Designing a minibinder against a RelE/ParE family toxin

A methionine juts from one of the target's helices, with several side chains of the starting binder gathered around it. Beside it runs a strip of hydrophobic residues bordered by arginines. The target is a type II toxin-antitoxin system RelE/ParE family toxin from Thalassolituus, possibly just one domain of it, and the binder is an 85-residue helical miniprotein. None of these binders has been made or tested, so structures and outcomes alike are computed.

Target sequence: MNGFRVSNAAMNDLRGVAACTERTWGGQQRRDYLRRIDETFHFLANNPSLGSHCDYIAADLRKYPCGSHVIYYELDATGIFVVRVLHREMDVSAEIG

Starting binder: MNFEKPELGAVPIVSLEAYIAEKKRQLKSRKKKGKISKKEEKETKAYIKELEELFKEVKDAYQKNRVTPELLAKFKRYIDAILAE

Predicted structure:
């Protein structure tokens, strides 16, 4: 089993996800959605090549959708490194670059 | 190799933070509406403070990559209790 690490930027992204989901749908939906994201991190750690390449944004960057968000990550020695968790409608080059 | 790593994860830490914020909002609403006894208010404030101290401790340990098994066990007890609600 491979692991994952989460960047400080991605952790802040997750705080925004939590707040937005709770505001829109309530506390139970926030808990369920965050659990889904966590499960997806674990899934990607064990299946790191499933995400699509994003080399046009940053070298070795990959992306994988989860609900209304996209998980941006890189491969590293321990598994994956989650770089960002951005809403699918965000301008990725402005957020990562 | 099957890697088992009972560590704090970013998502569980964010989940605790969000839960604390939710509890604070609920307390404020109940006070405004007069739907909480003085005893219940005091107990809720003490619980929120306890959770805030846990959050600070686990976030700091996680950011410094210094999570101990004892801290992880403590965190899991609180998360399990929260999930049992």
């Amino acid at each position: 089993m491979n692991g994952f690490r989460v960047s400080n930027a991605a952790m802040n992204d997750l705080r925004g996800v939590a707040a937005c989901t709770e505001r829109t749908w309530g506390g139970q939906q926030r808990r369920d959605y965050l659990r889904r994201i966590d499960e997806t991190f674990h899934f990607l750690a064990n299946n790191p090549s499933l995400g699509s390449h994003c080399d046009y944004i940053a070298a070795d960057l990959r992306k994988y959708p989860c609900g209304s968000h996209v998980i941006y990550y890189e491969l590293d020695a321990t598994g994956i490194f989650v770089v960002r968790v951005l809403h699918r409608e965000m301008d990725v080059s402005a957020e990562i670059g | 190799m099957n890697f088992e790593k009972p560590e704090l994860g970013a998502v569980p830490i964010v989940s605790l933070e969000a839960y604390i914020a939710e509890k604070k909002r609920q307390l404020k609403s109940r006070k405004k509406k007069g739907k909480i006894s003085k005893k219940e208010e005091k107990e809720t404030k003490a619980y929120i403070k306890e959770l805030e101290e846990l959050f600070k401790e686990v976030k700091d340990a996680y950011q410094k990559n210094r999570v101990t098994p004892e801290l992880l066990a403590k965190f899991k007890r609180y998360i399990d209790a929260i999930l049992a609600e």

The binder's first helix initially does most of the work. Its Ala10, Ile13 and Val14 surround target Met11, and its Val11 lies against target Leu34, Asp38 and Phe41. Further along, binder Glu17 pairs with target Arg15, binder Glu22 with target Arg30 and Arg31, and binder Arg25 with the target's own Glu22. Each candidate changes the binder and is compared with the best design so far.

When M1V is introduced, the predicted complex is weaker than the starting one. Binder Met1, in the N-terminal loop, has no stable contact to lose, but with valine there the binder cannot be placed reliably. The contacts don't explain why, and methionine stays.

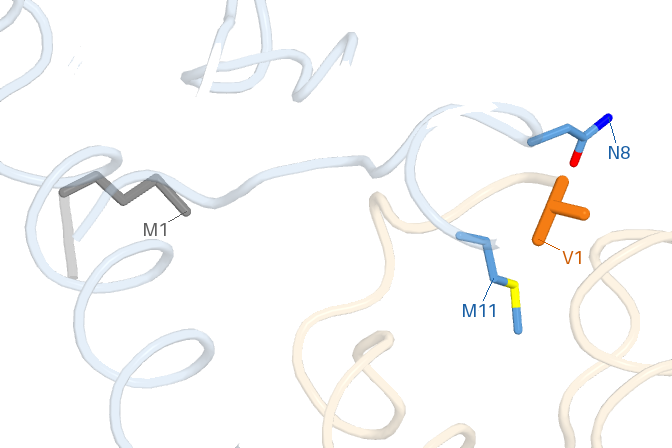
M1V laid onto the earlier pose near target Asn8 and Met11, with the old side chain gray, the new one orange and target residues blue. Dashes in these pictures mark polar contacts in a single prediction; the text goes by what most predictions agree on, which may be fewer bonds.

S15I versus the starting design: predicted to be much stronger. Serine at this first-helix position only grazes target Arg30 and Leu34, whereas isoleucine rests against Leu34. A hydrophobic partner probably covers that leucine better than a small hydroxyl can. Binder Val11 also reaches target Leu14, and binder Leu83 engages target Arg35. The swap is kept.

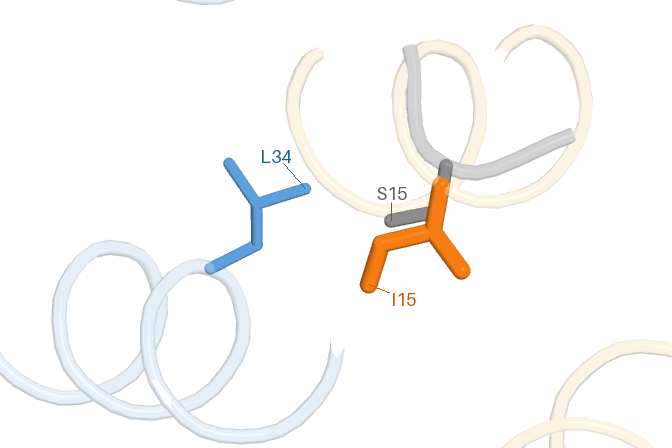
S15I beside target Leu34.

The L8E form is predicted to grip the target far more tightly. Leu8, in the binder's N-terminal loop, has no lasting contact, while glutamate lies against Phe4 on a target strand. Although binder Val11 loses target Leu14, the loop gains a foothold: binder Met1 meets target Asp38, binder Asn2 hydrogen-bonds through its backbone to target His42, and binder Lys5 bonds to the backbone of target Met1. A long side chain with a polar tip seems to suit this edge. L8E carries forward.

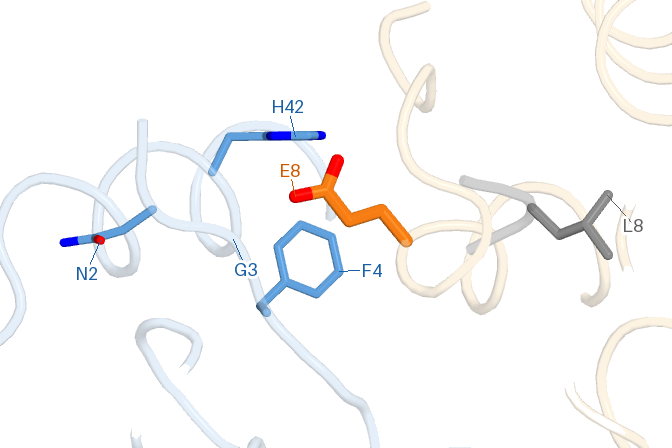
L8E, with the old binder laid onto the new pose, near target Asn2, Gly3, Phe4 and His42.

For binding, V14A with Y19K is expected to be far inferior to the best design so far. Binder Val14 touches target Met11, Leu14, Arg15 and Leu34, and alanine keeps only Leu14. Lys19 loses the tyrosine's faint contact with target Arg30 and Arg31 and brings positive charge toward them. Either swap could hurt, and both are dropped.

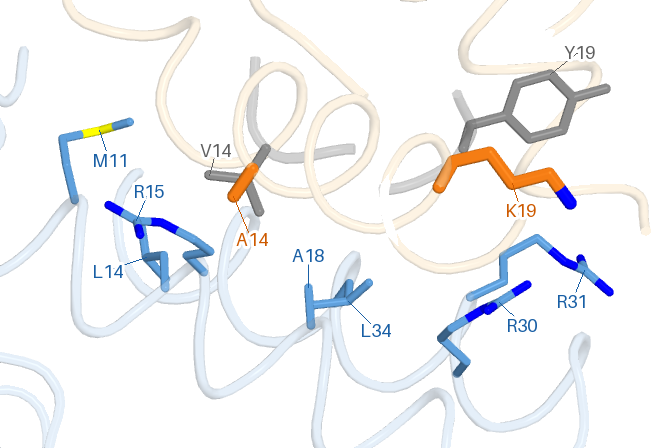
V14A and Y19K with target Met11, Leu14, Arg15, Arg30, Arg31 and Leu34.

With A18I and L83R introduced, the modelled complex is about as tight as before. Binder Ile18 extends the alanine's contact with target Arg30 to target Ala18 and Arg31. In the third helix, binder Arg83 loses the leucine's contact with target Arg31 and sets a like charge beside Arg35. A gain and a penalty may be cancelling. Neither swap is kept.

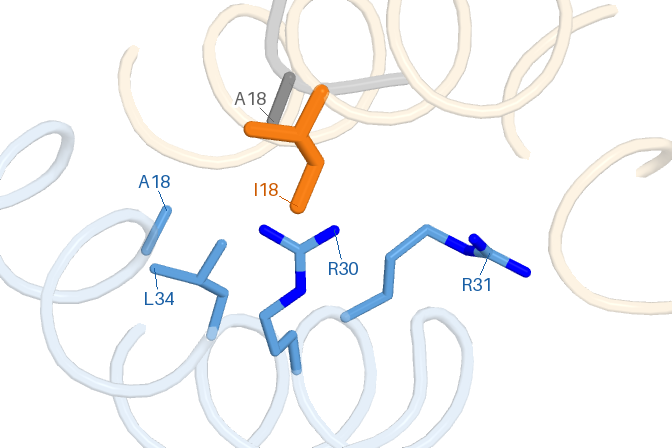
A18I among target Ala18, Arg30, Arg31 and Leu34.

E8D plus I82H versus the best design so far: much weaker in the prediction. The shorter Asp8 hydrogen-bonds to target His42 but no longer rests on Phe4. In the third helix, His82 gives up the isoleucine's light touch on target Arg31. The blame can't be divided, and the pair is discarded.

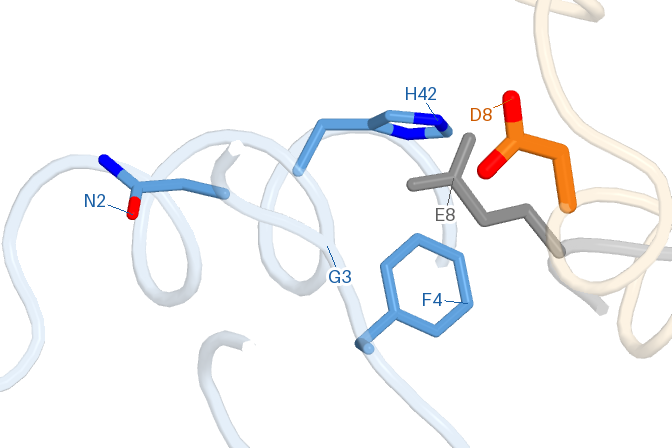
E8D near target Phe4 and His42.

The K59Q form is predicted to hold the target about as tightly. Lys59, in the binder's second helix, starts out near the like charge of target Arg15 but by now has no regular contact. Glutamine merely brushes Arg15, so there may be little repulsion left to relieve. The swap is not adopted here.

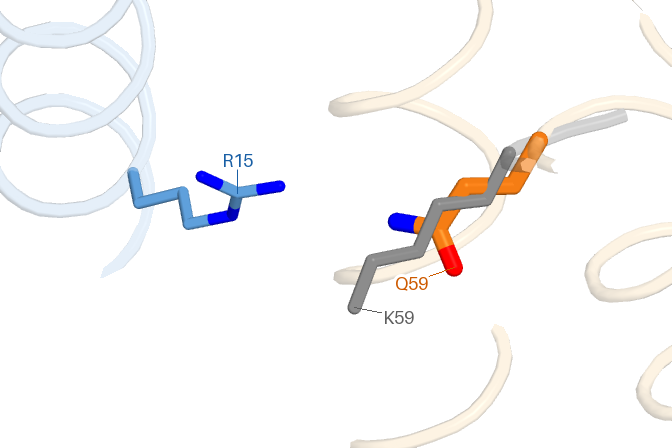
K59Q near target Arg15.

E22F is expected to leave the binder far inferior to the best design so far. Binder Glu22 forms salt bridges with target Arg30 and Arg31, while phenylalanine only skims target Glu22 and Arg30. Those charge pairs apparently outweigh any repulsion between the neighboring glutamates, so the acid stays.

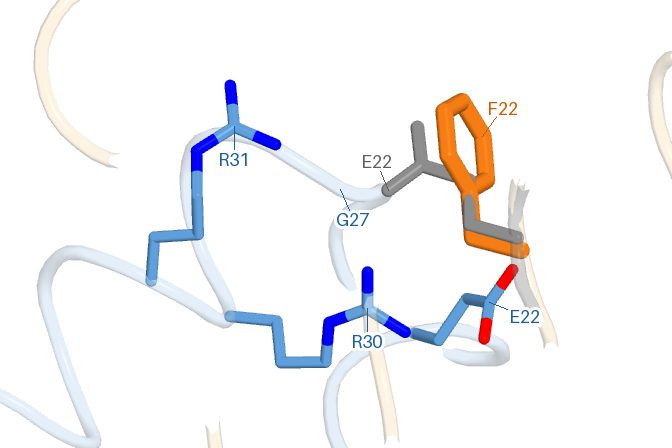
E22F with target Glu22, Arg30 and Arg31.

When E8V goes in, the computed complex is weaker. Valine still touches target Phe4 and adds His42, but binder Lys5 loses its hydrogen bond to the target backbone. Hydrophobic contact alone seems insufficient to position this loop, and Glu8 remains.

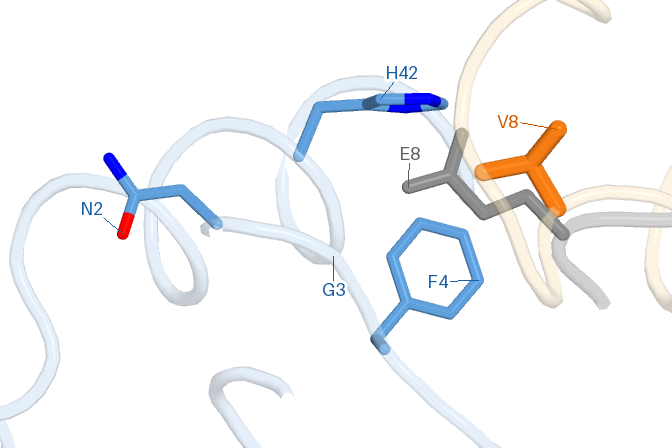
E8V near target Phe4 and His42.

N2L with E22W versus the best design so far: predicted to be much weaker. Binder Leu2 loses the backbone hydrogen bond to target His42 and hardly reaches it. Trp22 trades the salt bridges to target Arg30 and Arg31 for contact with Gly26. This echoes E22F, though N2L may share responsibility. Both are rejected.

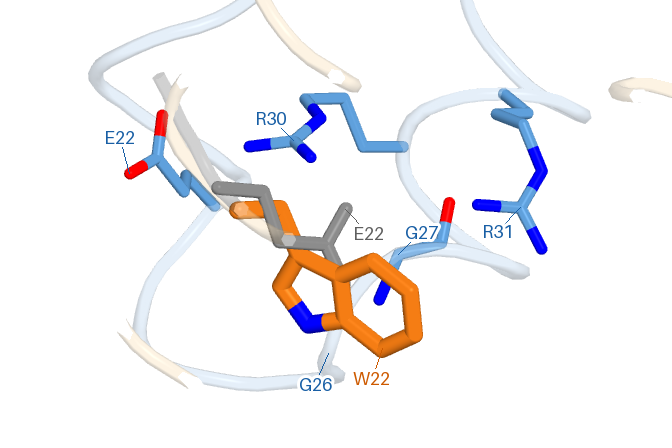
E22W near target Gly26, Arg30 and Arg31.

The form carrying F75L and L83M is predicted to grip more tightly. Both sit in the third helix, where position 75 has no persistent target contact either way, and Met83 lies against target Arg31 and Arg35 just as leucine does. Flexible methionine may fit the arginines' hydrocarbon stems better, or Leu75 may alter the binder's own packing, but the contacts don't settle it. Both carry forward.

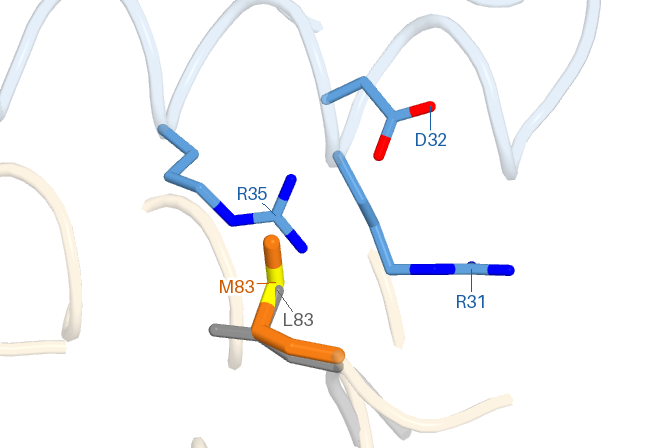
L83M beside target Arg31, Asp32 and Arg35.

I82F with E85W makes the binder far inferior in predicted binding. Binder Ile82 lightly touches target Arg31, and the terminal Glu85 grazes target Gln28 and Arg31. Neither aromatic replacement finds a stable partner. Added bulk, or lost negative charge near an arginine, could be responsible. Neither is retained.

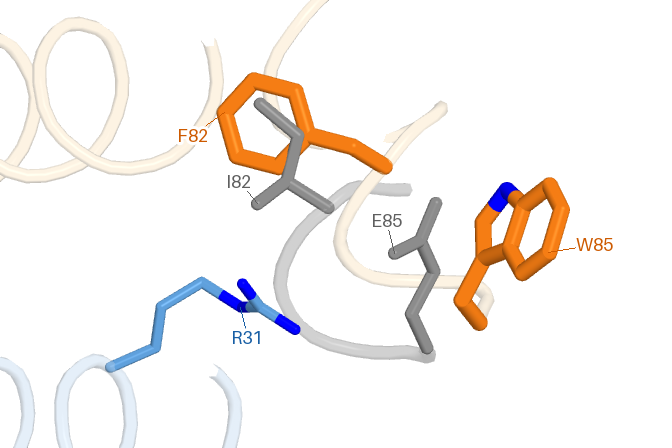
E85W and I82F near target Arg31.

When L54F is introduced, the predicted complex is essentially no tighter or looser. This second-helix position makes no lasting target contact with either side chain. Binder Val14 slips off target Met11, at no evident cost. Leucine stays.

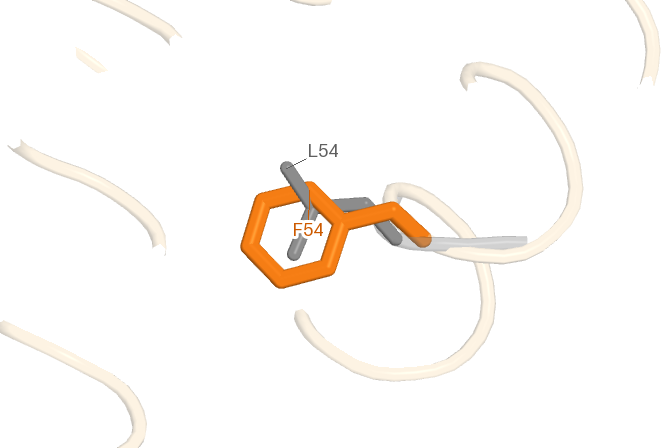
L54F, with no target residue close enough to be drawn.

I13L plus V14I versus the best design so far: computed to be weaker. Binder Leu13 loses the isoleucine's contact with target Met11, while Ile14 keeps the valine's partners, target Met11, Leu14, Arg15 and Leu34. That points toward position 13, although crowding at 14 can't be excluded. Both are dropped.

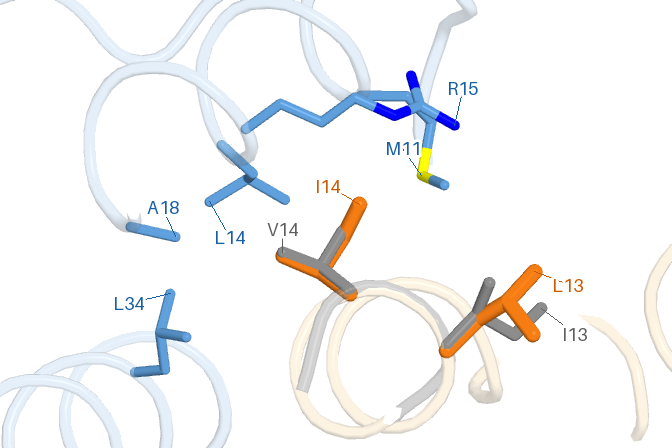
V14I and I13L with target Met11, Leu14, Arg15 and Leu34.

The I82Y form is predicted to grip less tightly. Where isoleucine just brushes target Arg31, tyrosine leans on it, makes a backbone hydrogen bond to it and also hydrogen-bonds to Arg30. However, binder Glu22 loses its salt bridge to Arg31, so the new contacts may be displacing a more valuable one. Ile82 stays.

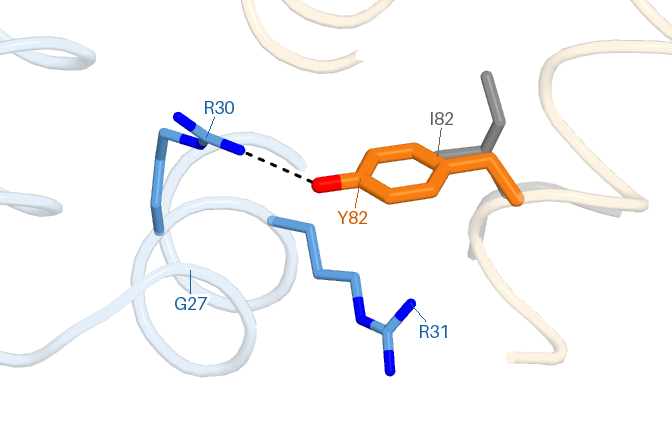
I82Y with target Gly27, Arg30 and Arg31.

I13A with E85K presumably binds less well than the best design so far, going by the prediction. Binder Ala13 falls short of target Met11, and binder Val14 loses that methionine too. Lys85 still grazes target Gln28 but leaves Arg31, as might be expected of a charge reversal. Either could account for the result, and neither is kept.

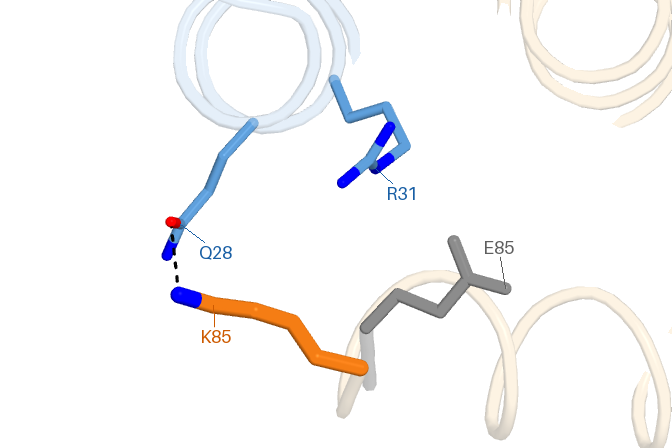
E85K near target Gln28 and Arg31.

With G9I and K59Q together, the modelled complex is tighter. Position 9, at the start of the first helix, has no steady partner as glycine or isoleucine, and Gln59 only skims target Met11 and Arg15. Elsewhere, binder Glu8 hydrogen-bonds to target His42, binder Met1 reaches target Arg35, and binder Glu17 settles against target Arg15. Replacing glycine may stiffen the helix. K59Q alone was neutral on an earlier design, but G9I is never tried separately, so the credit goes to the pair. Both are kept.

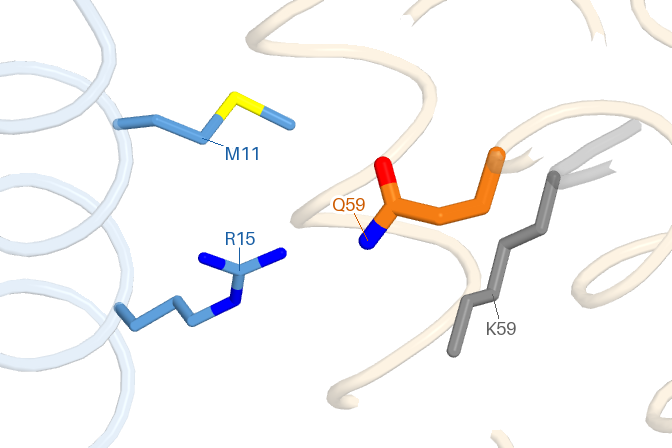
K59Q near target Met11 and Arg15.

E8K versus the best design so far: equivalent in predicted binding. Glutamate lies on target Phe4 and hydrogen-bonds to its backbone and to His42. Lysine keeps the Phe4 contact, adds target Gly3 and bonds to the backbone of target Asn2 instead. Reach and a polar tip apparently matter more here than the sign of the charge. Glu8 is retained.

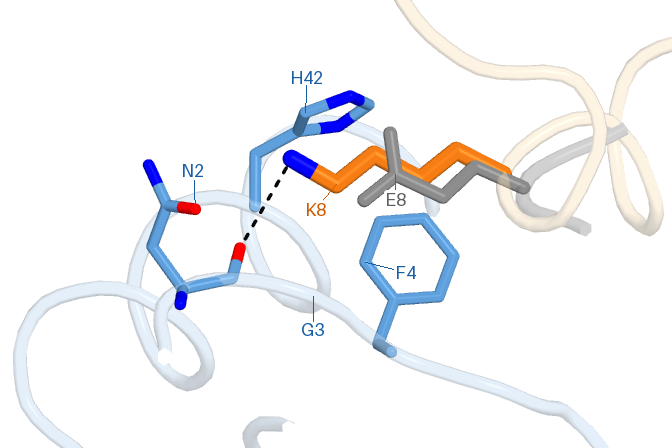
E8K near target Asn2, Gly3, Phe4 and His42.

The best design overall carries L8E, G9I, S15I, K59Q, F75L and L83M. It is predicted to bind far better than the starting design, and its interface is modelled with confidence.

Final binder: MNFEKPEEIAVPIVILEAYIAEKKRQLKSRKKKGKISKKEEKETKAYIKELEELFKEVQDAYQKNRVTPELLAKLKRYIDAIMAE

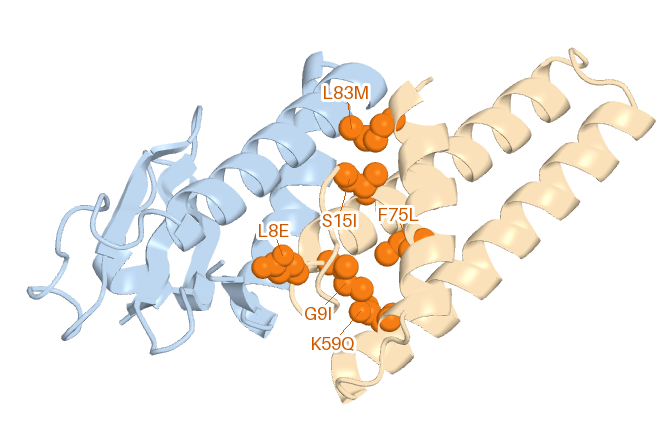
The whole final complex, with the target pale blue, the binder pale orange and side chains that differ from the start as orange spheres.

The predictions favor a first helix that presents compact hydrophobic side chains: Ala10 and Ile13 at target Met11, Val11 at target Leu34 and Phe41, Val14 at target Leu14, and Ile15 at target Leu34. They favor a long, polar-tipped residue at binder position 8, able to lie on target Phe4 and hydrogen-bond nearby, and a glutamate at 22 for target Arg30 and Arg31. Binder Glu17 and Arg25 supply further salt bridges, though neither is varied, and Met83 covers target Arg31 and Arg35.

They disfavor leucine or valine at binder position 8, valine at 1, and aromatic rings at 22 or 82. Changes at 13 and 14, and lysine at 19 or 85, also fare poorly, though only as parts of paired swaps. Around this target's arginines, the predictions favor preserving the existing salt bridges over adding bulk to make new contacts.